# Side-chain requirements of a minibinder for an antibiotic biosynthesis monooxygenase

A site that sets small alanines beside bulky tryptophans poses a problem of shape: a binder must cover an uneven nonpolar surface while accommodating the polar and charged groups around it. The target here, an antibiotic biosynthesis monooxygenase from Pseudomonadota, presented such a site to an 80-residue helical minibinder. All structures and binding effects came from computation rather than measurement.

Target sequence: MLAIAYHFHVLPRHHDTFRHAWQAARDALTHTVGLRAHDFAEPRDRRDAFTLRLAWEDQTSFERFTRTWIGVWMVNGMGLARDAFARPIETHIDKAESALQTGKHAACPTHGKNRSAAS

Starting binder sequence: MSLEERLVRILERSAEAREDFKSFARFLKGYAGPKNPELARIAERVIAAESKEEIVELARQLLRVGLRRHFEKFVSIEEQ

Predicted structure:
Amino acid sequence: MLAIAYHFHVLPRHHDTFRHAWQAARDALTHTVGLRAHDFAEPRDRRDAFTLRLAWEDQTSFERFTRTWIGVWMVNGMGLARDAFARPIETHIDKAESALQTGKHAACPTHGKNRSAAS
Amino acid sequence: MSLEERLVRILERSAEAREDFKSFARFLKGYAGPKNPELARIAERVIAAESKEEIVELARQLLRVGLRRHFEKFVSIEEQ
Repeated sequence: MLAIAYHFHVLPRHHDTFRHAWQAARDALTHTVGLRAHDFAEPRDRRDAFTLRLAWEDQTSFERFTRTWIGVWMVNGMGLARDAFARPIETHIDKAESALQTGKHAACPTHGKNRSAAS
Repeated sequence: MSLEERLVRILERSAEAREDFKSFARFLKGYAGPKNPELARIAERVIAAESKEEIVELARQLLRVGLRRHFEKFVSIEEQ
């Protein structure tokens, strides 16, 4: 199973518009093949990010989703203009750490280091 | 080749792309309904479309009304 996290750094005045876009996306995601679960979290402080976590059956299912219209729409701003975001939308893989010993010293995960340098 | 021609080619040649376009139309209907009824109505027709030719014509209509940047991104990804 593959876990993906998206972070949306939406400027506070655009939060309601973003919530509306999420409500529409949620319905589409519920019917997405290979998606096992989702979790959407509101920011705790107005400057924090909205977080969407998706649990995929496998990497193939996630890769297929990234090529769909909905997948492209999500990373392209969820219908909001670029200036509605304080910074670019972030996408992370959540599971890399738990597979450590398993020879996976995969470059993507890490221990407390920033991930901005990921390839 | 124009963006419109590239999009039409993809939708004419791939049933998978047409099904994906219908899934996107379902999203667009919910997303656009409150603030862009025309877009939502075109999306509803995509959902109901029964022929390849109808889907292609509706895609042309969506492109002319808006969504050009998203269509450009999608077409670019599909062609890689």

Each round mutated the baseline, the best design up to that point, and was compared with it. Target residues are labelled as such; all others belong to the binder.

## 1. L7R+F21E

L7 in helix 1 and F21 in helix 2 both rested against target W69. Mutating them to arginine and glutamate weakened predicted binding, and the starting design was kept. The variant could not be placed on the target with confidence. Surrounding an indole ring with charges probably cost hydrophobic packing, although neither mutation was tested alone.

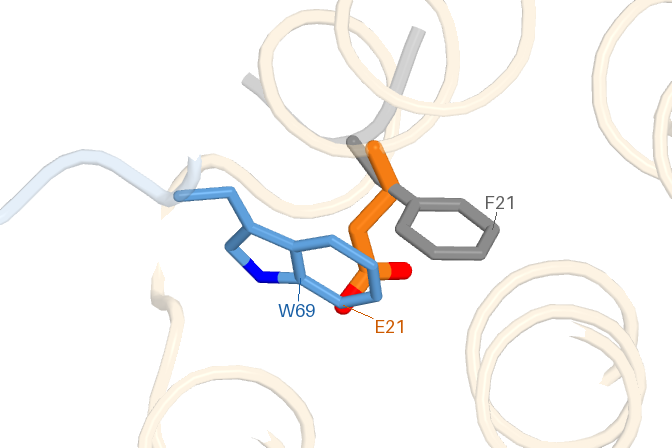
F21E is shown beside target W69, with the old side chain gray, the new one orange and the target blue. The close-ups each come from a single predicted structure, whose polar contacts are dashed; the discussion ignores those that don't recur across predictions.

## 2. F27M

F27, in helix 2, lay against target A24, A25, I70 and W73. Methionine here appeared to leave predicted affinity much higher, and the variant became the baseline. M27 kept target A24, A25 and W73 and exchanged target I70 for A28. Elsewhere, I77 gained target V72 and F24 lost target I70. A flexible, unbranched chain may have followed the alanine-rich helix better than a rigid ring.

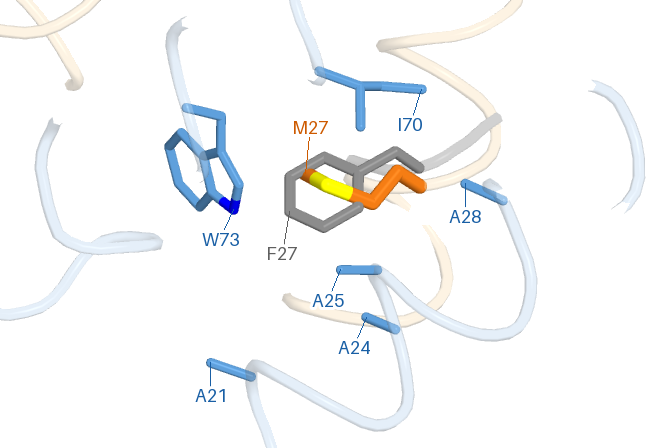
F27M is shown with target A21, A24, A25, A28, I70 and W73.

## 3. R69E

R69, in helix 5, hydrogen-bonded to target N76 and sat near the like charge of target R82. For the R69E variant, the modelled interface bound about as well, and the mutation was not adopted. E69 made no lasting contact, while H70 lost its hydrogen bond to target N76 and K73 left target V72. Relief of charge repulsion may have offset these losses.

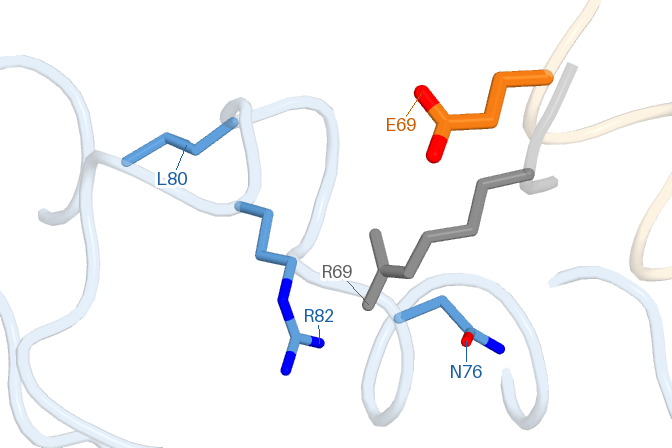
R69E is shown with target N76, L80 and R82.

## 4. D20R+L28V

In helix 2, D20 contacted target T68 and W69 and hydrogen-bonded to the latter's backbone, while L28 touched target W73. The binder with D20R+L28V was expected to bind far less avidly than the baseline and was discarded. No reliable binding geometry emerged. An arginine side chain cannot replace aspartate as a hydrogen-bond acceptor, and valine has less reach than leucine; either could have contributed.

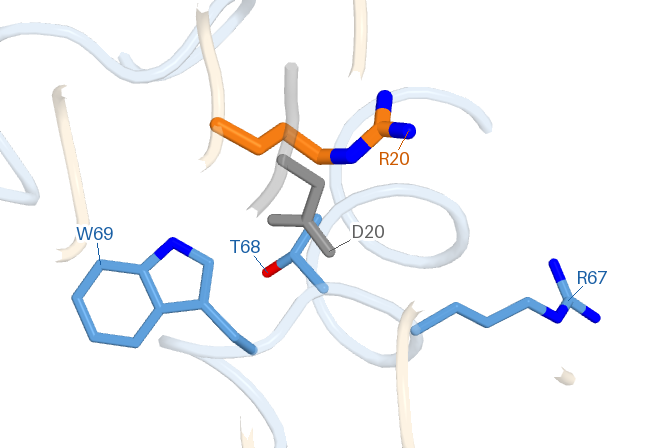
D20R is shown with target R67, T68 and W69.

## 5. F24H+M27L

F24 bridged target W69 and W73, and M27 covered target A24, A25, A28 and W73. Judged against the baseline, the double variant's computed hold was far looser, so it was dropped. H24 kept only target W69, while L27 traded target A24 and A28 for W69 and I70. The binder shifted, forming a salt bridge from R26 to target D27 but separating L7 and D20 from target W69. A smaller, more polar ring and a branched neighbor may together have unsettled helix 2.

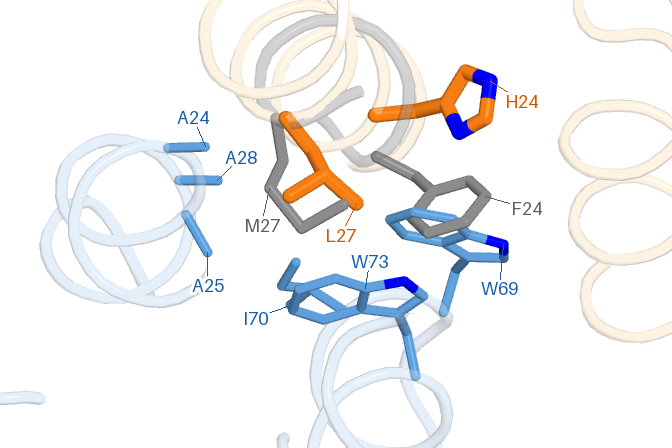
M27L and F24H are shown with target A24, A25, A28, W69, I70 and W73.

## 6. Y31K

Y31, in helix 2, touched target A21, W73 and G79. It hydrogen-bonded to the backbone of target G79 and, through its own backbone, to target H20. The predicted interaction suffered with lysine here, and the baseline stood. K31 touched only target A24, and the binder moved: R26 paired with target D27, but L7 and F21 lost target W69 and F24 lost target W73. Tyrosine's combination of ring packing and hydrogen bonding probably helped position the helix.

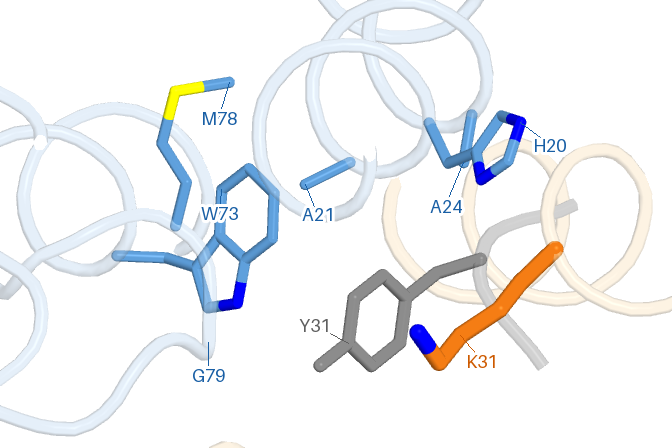
Y31K is shown with target H20, A21, A24, W73, M78 and G79.

## 7. G30N+I77V

G30 in helix 2 only grazed target H20 and A24, while I77 in helix 5 lay against target R67 and V72. G30N+I77V strengthened predicted binding, and both mutations were carried forward. N30 settled against target A24, and V77 retained both of isoleucine's partners. Added packing at position 30 or a neater fit at 77 could have explained the gain; their effects were not separated.

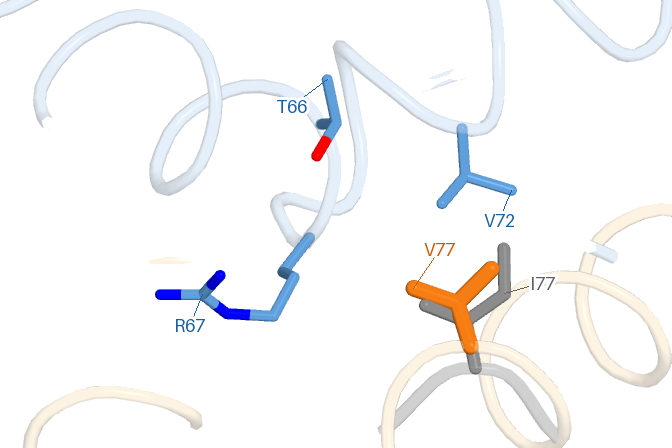
I77V is shown with target T66, R67 and V72.

## 8. Y31K

In the new baseline, Y31 still engaged target H20, A21, W73 and G79. Lysine this time appeared to leave predicted affinity far lower, and tyrosine was retained. K31 reached target A21 and W73 but made neither hydrogen bond, and R69 lost hydrogen bonds to target N76 and L80. New links from E16 to target R64 and from K73 to target N76 did not compensate. Lysine's aliphatic stem apparently replaced only part of what tyrosine supplied.

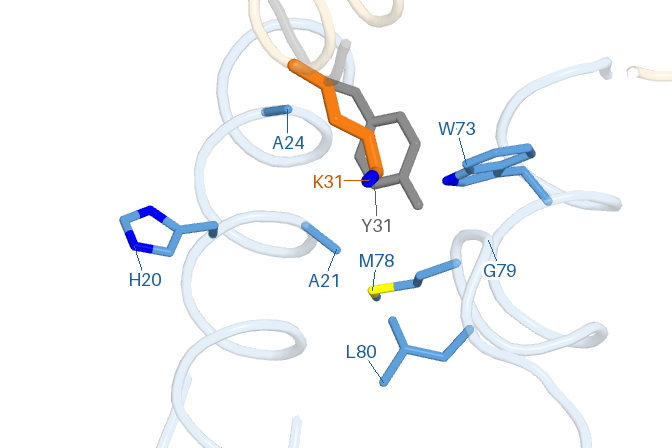
Y31K is shown with target H20, A21, A24, W73, M78, G79 and L80.

## 9. M27F

M27, which contacted target A24, A25, A28 and W73, was returned to phenylalanine. For this variant, the modelled interface bound far worse, and methionine stayed. F27 kept all these partners and added target I70, yet L28 lost target W73, Y31 lost its packing against target G79, and R69 lost a hydrogen bond to target N76. The ring seemed to be accommodated at the expense of other residues.

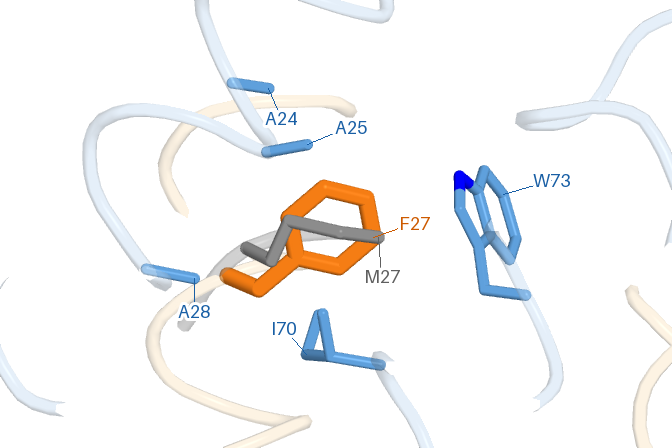
M27F is shown with target A24, A25, A28, I70 and W73.

## 10. V56I

V56, in helix 4, had no persistent contact with the target. The binder with V56I was expected to bind about as avidly as the baseline, which was kept. I56 likewise made no lasting contact, so the extra methylene probably mattered little to the interface.

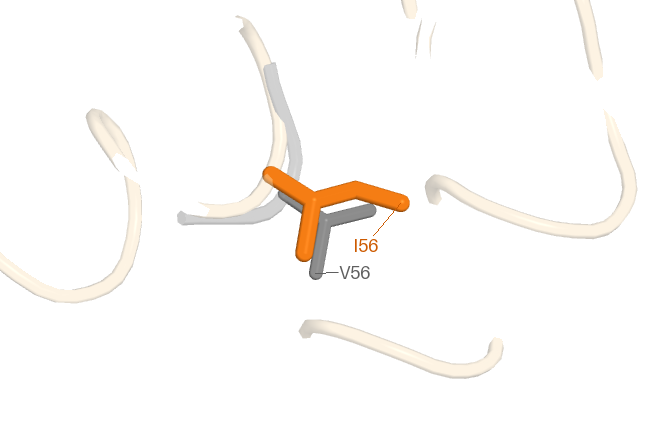
V56I is shown with no target residue near enough to draw.

## 11. E16K

E16, in helix 2, made only glancing contact with target R64. Relative to the baseline, the E16K variant's predicted hold was much looser, and it was set aside. Its placement on the target was too uncertain to assign contacts. Repulsion between lysine and target R64 was a plausible cause, although so slight an original contact did not explain the size of the loss.

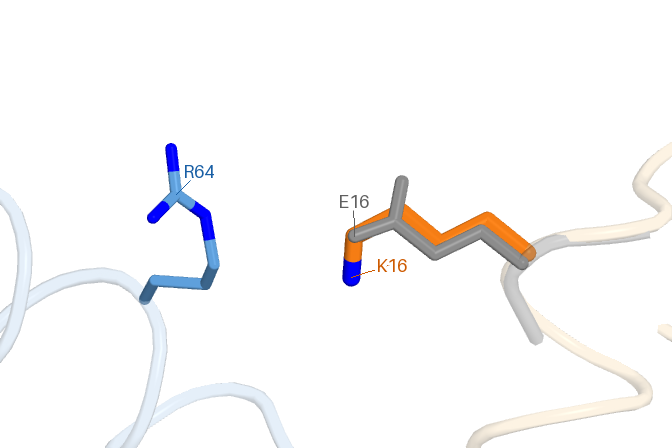
E16K is shown near target R64, with the variant overlaid on the earlier design's pose.

## 12. M27F+R69K

M27 lay against target A24, A25, A28 and W73; R69 hydrogen-bonded to target N76 and L80 and touched target R82. With both mutated, the computed interaction suffered heavily, and neither change was kept. F27 exchanged target A28 for I70, and K69 had no stable partner. L28 lost target W73 and Y31 lost target G79, although E16 gained a salt bridge to target R64. Since M27F alone had been very costly, the contribution of R69K remained unclear.

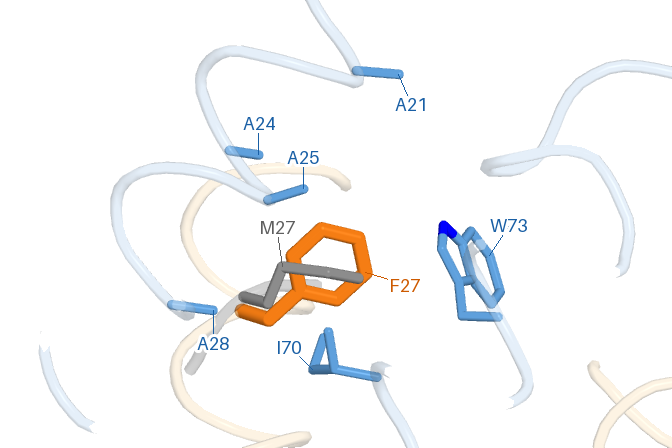
M27F is shown with target A21, A24, A25, A28, I70 and W73.

## 13. F24K+Y31G

F24 spanned target W69 and W73, and Y31 engaged target H20, A21, W73 and G79. F24K+Y31G greatly weakened predicted binding and was rejected. K24 kept only target W69, and G31 merely brushed target A24. The binder slid, gaining salt bridges to target R64 and D27 while L7 and F21 left target W69 and L28 left target W73. Removing both rings probably deprived helix 2 of packing that ion pairs could not replace.

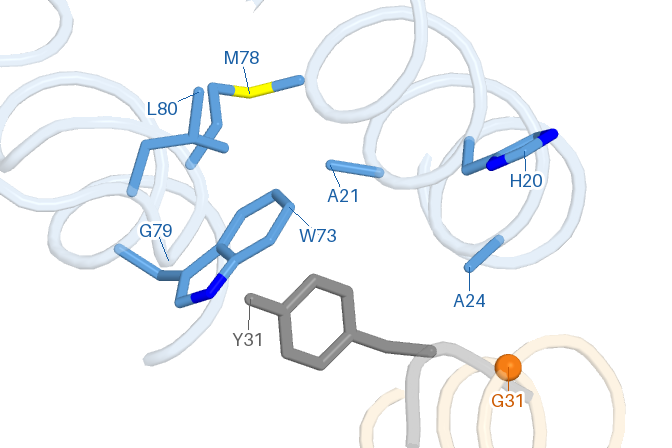
Y31G is shown with target H20, A21, A24, W73, M78, G79 and L80.

## 14. S14G+M27F

S14 lay in a loop without a regular target partner, whereas M27 met target A24, A25, A28 and W73. The two mutations appeared to leave computed affinity lower, and the baseline was unchanged. G14 formed no lasting contact. F27 again took target I70 in place of A28, L28 lost target W73, and Y31 lost target G79 while gaining packing on target H20 and A24. The ring was the likely cause, but the contacts did not establish why the loss was milder than with M27F alone.

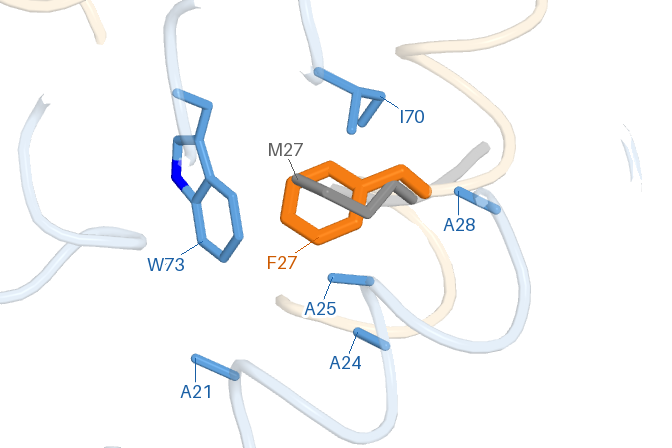
M27F is shown among target A21, A24, A25, A28, I70 and W73.

## 15. V77L

V77 rested against target R67 and V72. For the V77L variant, the modelled interface bound much worse, so valine remained. L77 only skimmed target T66, R67 and V72; F74 also lost target V72, and Y31 lost packing against target G79. Because valine and isoleucine had both packed here, the site seemed to suit a side chain branched at the β-carbon.

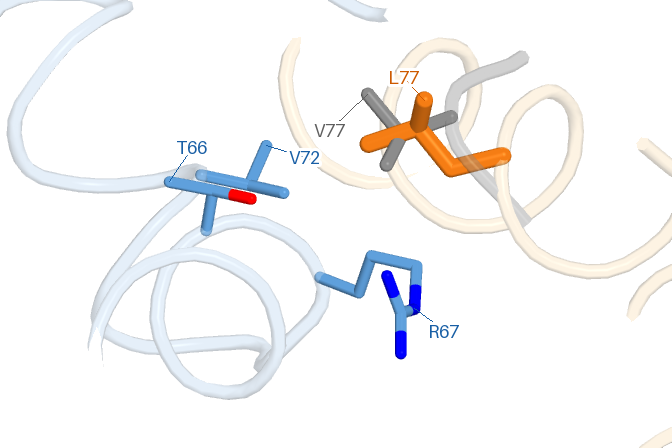
V77L is shown with target T66, R67 and V72.

## 16. F74I

F74, in helix 5, contacted target T68, W69 and V72. The binder with F74I was expected to bind more avidly than the baseline and replaced it. I74 kept target W69 and V72. L11 now touched target W69, E78 hydrogen-bonded to it, and H70 reached target G79, although R69 lost a hydrogen bond to target N76 and K73 left target V72. The smaller side chain may have let surrounding residues approach the target more closely.

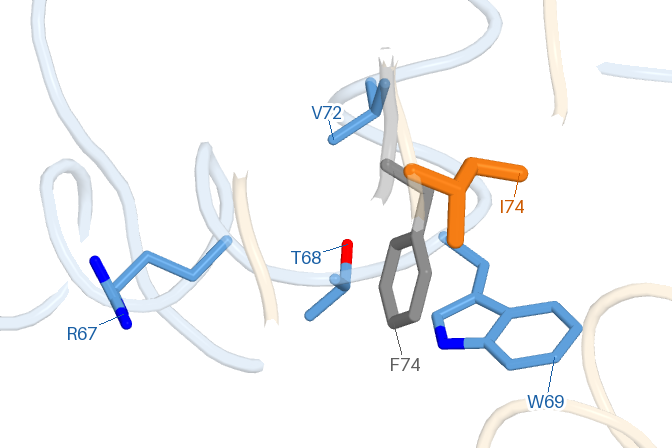
F74I is shown with target R67, T68, W69 and V72.

## 17. N30P

N30 sat against target A24. Judged against the baseline, the N30P variant's predicted hold was neither appreciably firmer nor looser, and asparagine was kept. P30 maintained that contact, while Y31 lost its packing against target G79. The asparagine amide therefore seemed dispensable.

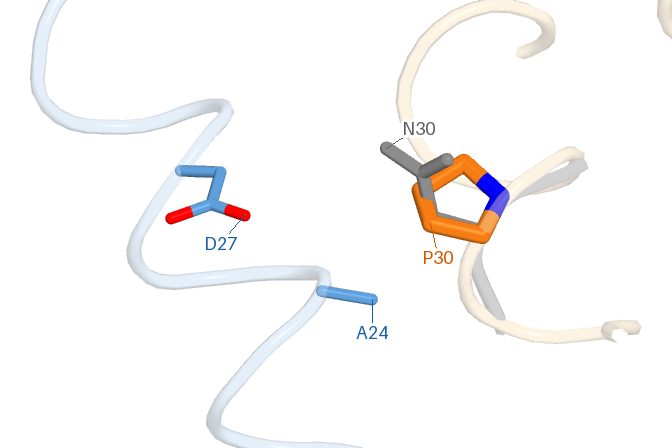
N30P is shown with target A24 and D27.

## Final design and preferences of the site

The best design was that of round 16, F27M+G30N+F74I+I77V. It was predicted to bind far better than the starting binder, with a confidently modelled interface.

Final binder sequence: MSLEERLVRILERSAEAREDFKSFARMLKNYAGPKNPELARIAERVIAAESKEEIVELARQLLRVGLRRHFEKIVSVEEQ

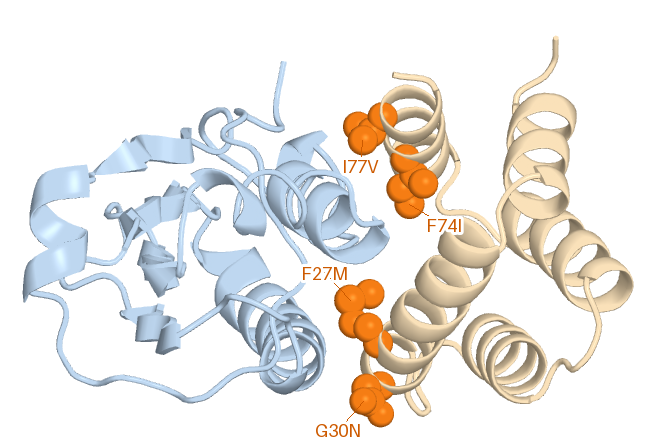
The final complex is shown with the target pale blue, the binder pale orange and the side chains that differ from the start as orange spheres.

The predictions favored a nonpolar enclosure of two target tryptophans: L7, L11, F21, F24, F71 and I74 around target W69, and F24, M27, L28, Y31, L67 and H70 around target W73. Hydrogen bonds bordered this patch, notably from D20 and Y31 to the backbones of target W69 and G79, respectively.

Single mutations gave the clearest predicted preferences: flexible methionine over phenylalanine at binder position 27, tyrosine over lysine at 31, glutamate over lysine at 16, and compact β-branched residues at 74 and 77. Support for hydrophobic residues at 7, 21, 24 and 28, and for aspartate at 20, came only from paired mutations. Positions 30, 56 and 69 tolerated the single substitutions tried.

The predictions disfavored new charges against the tryptophans, a positive charge near target R64, phenylalanine at 27 and leucine at 77. Overall, they favored side chains that fitted the target while leaving the contacts of their neighbors largely intact.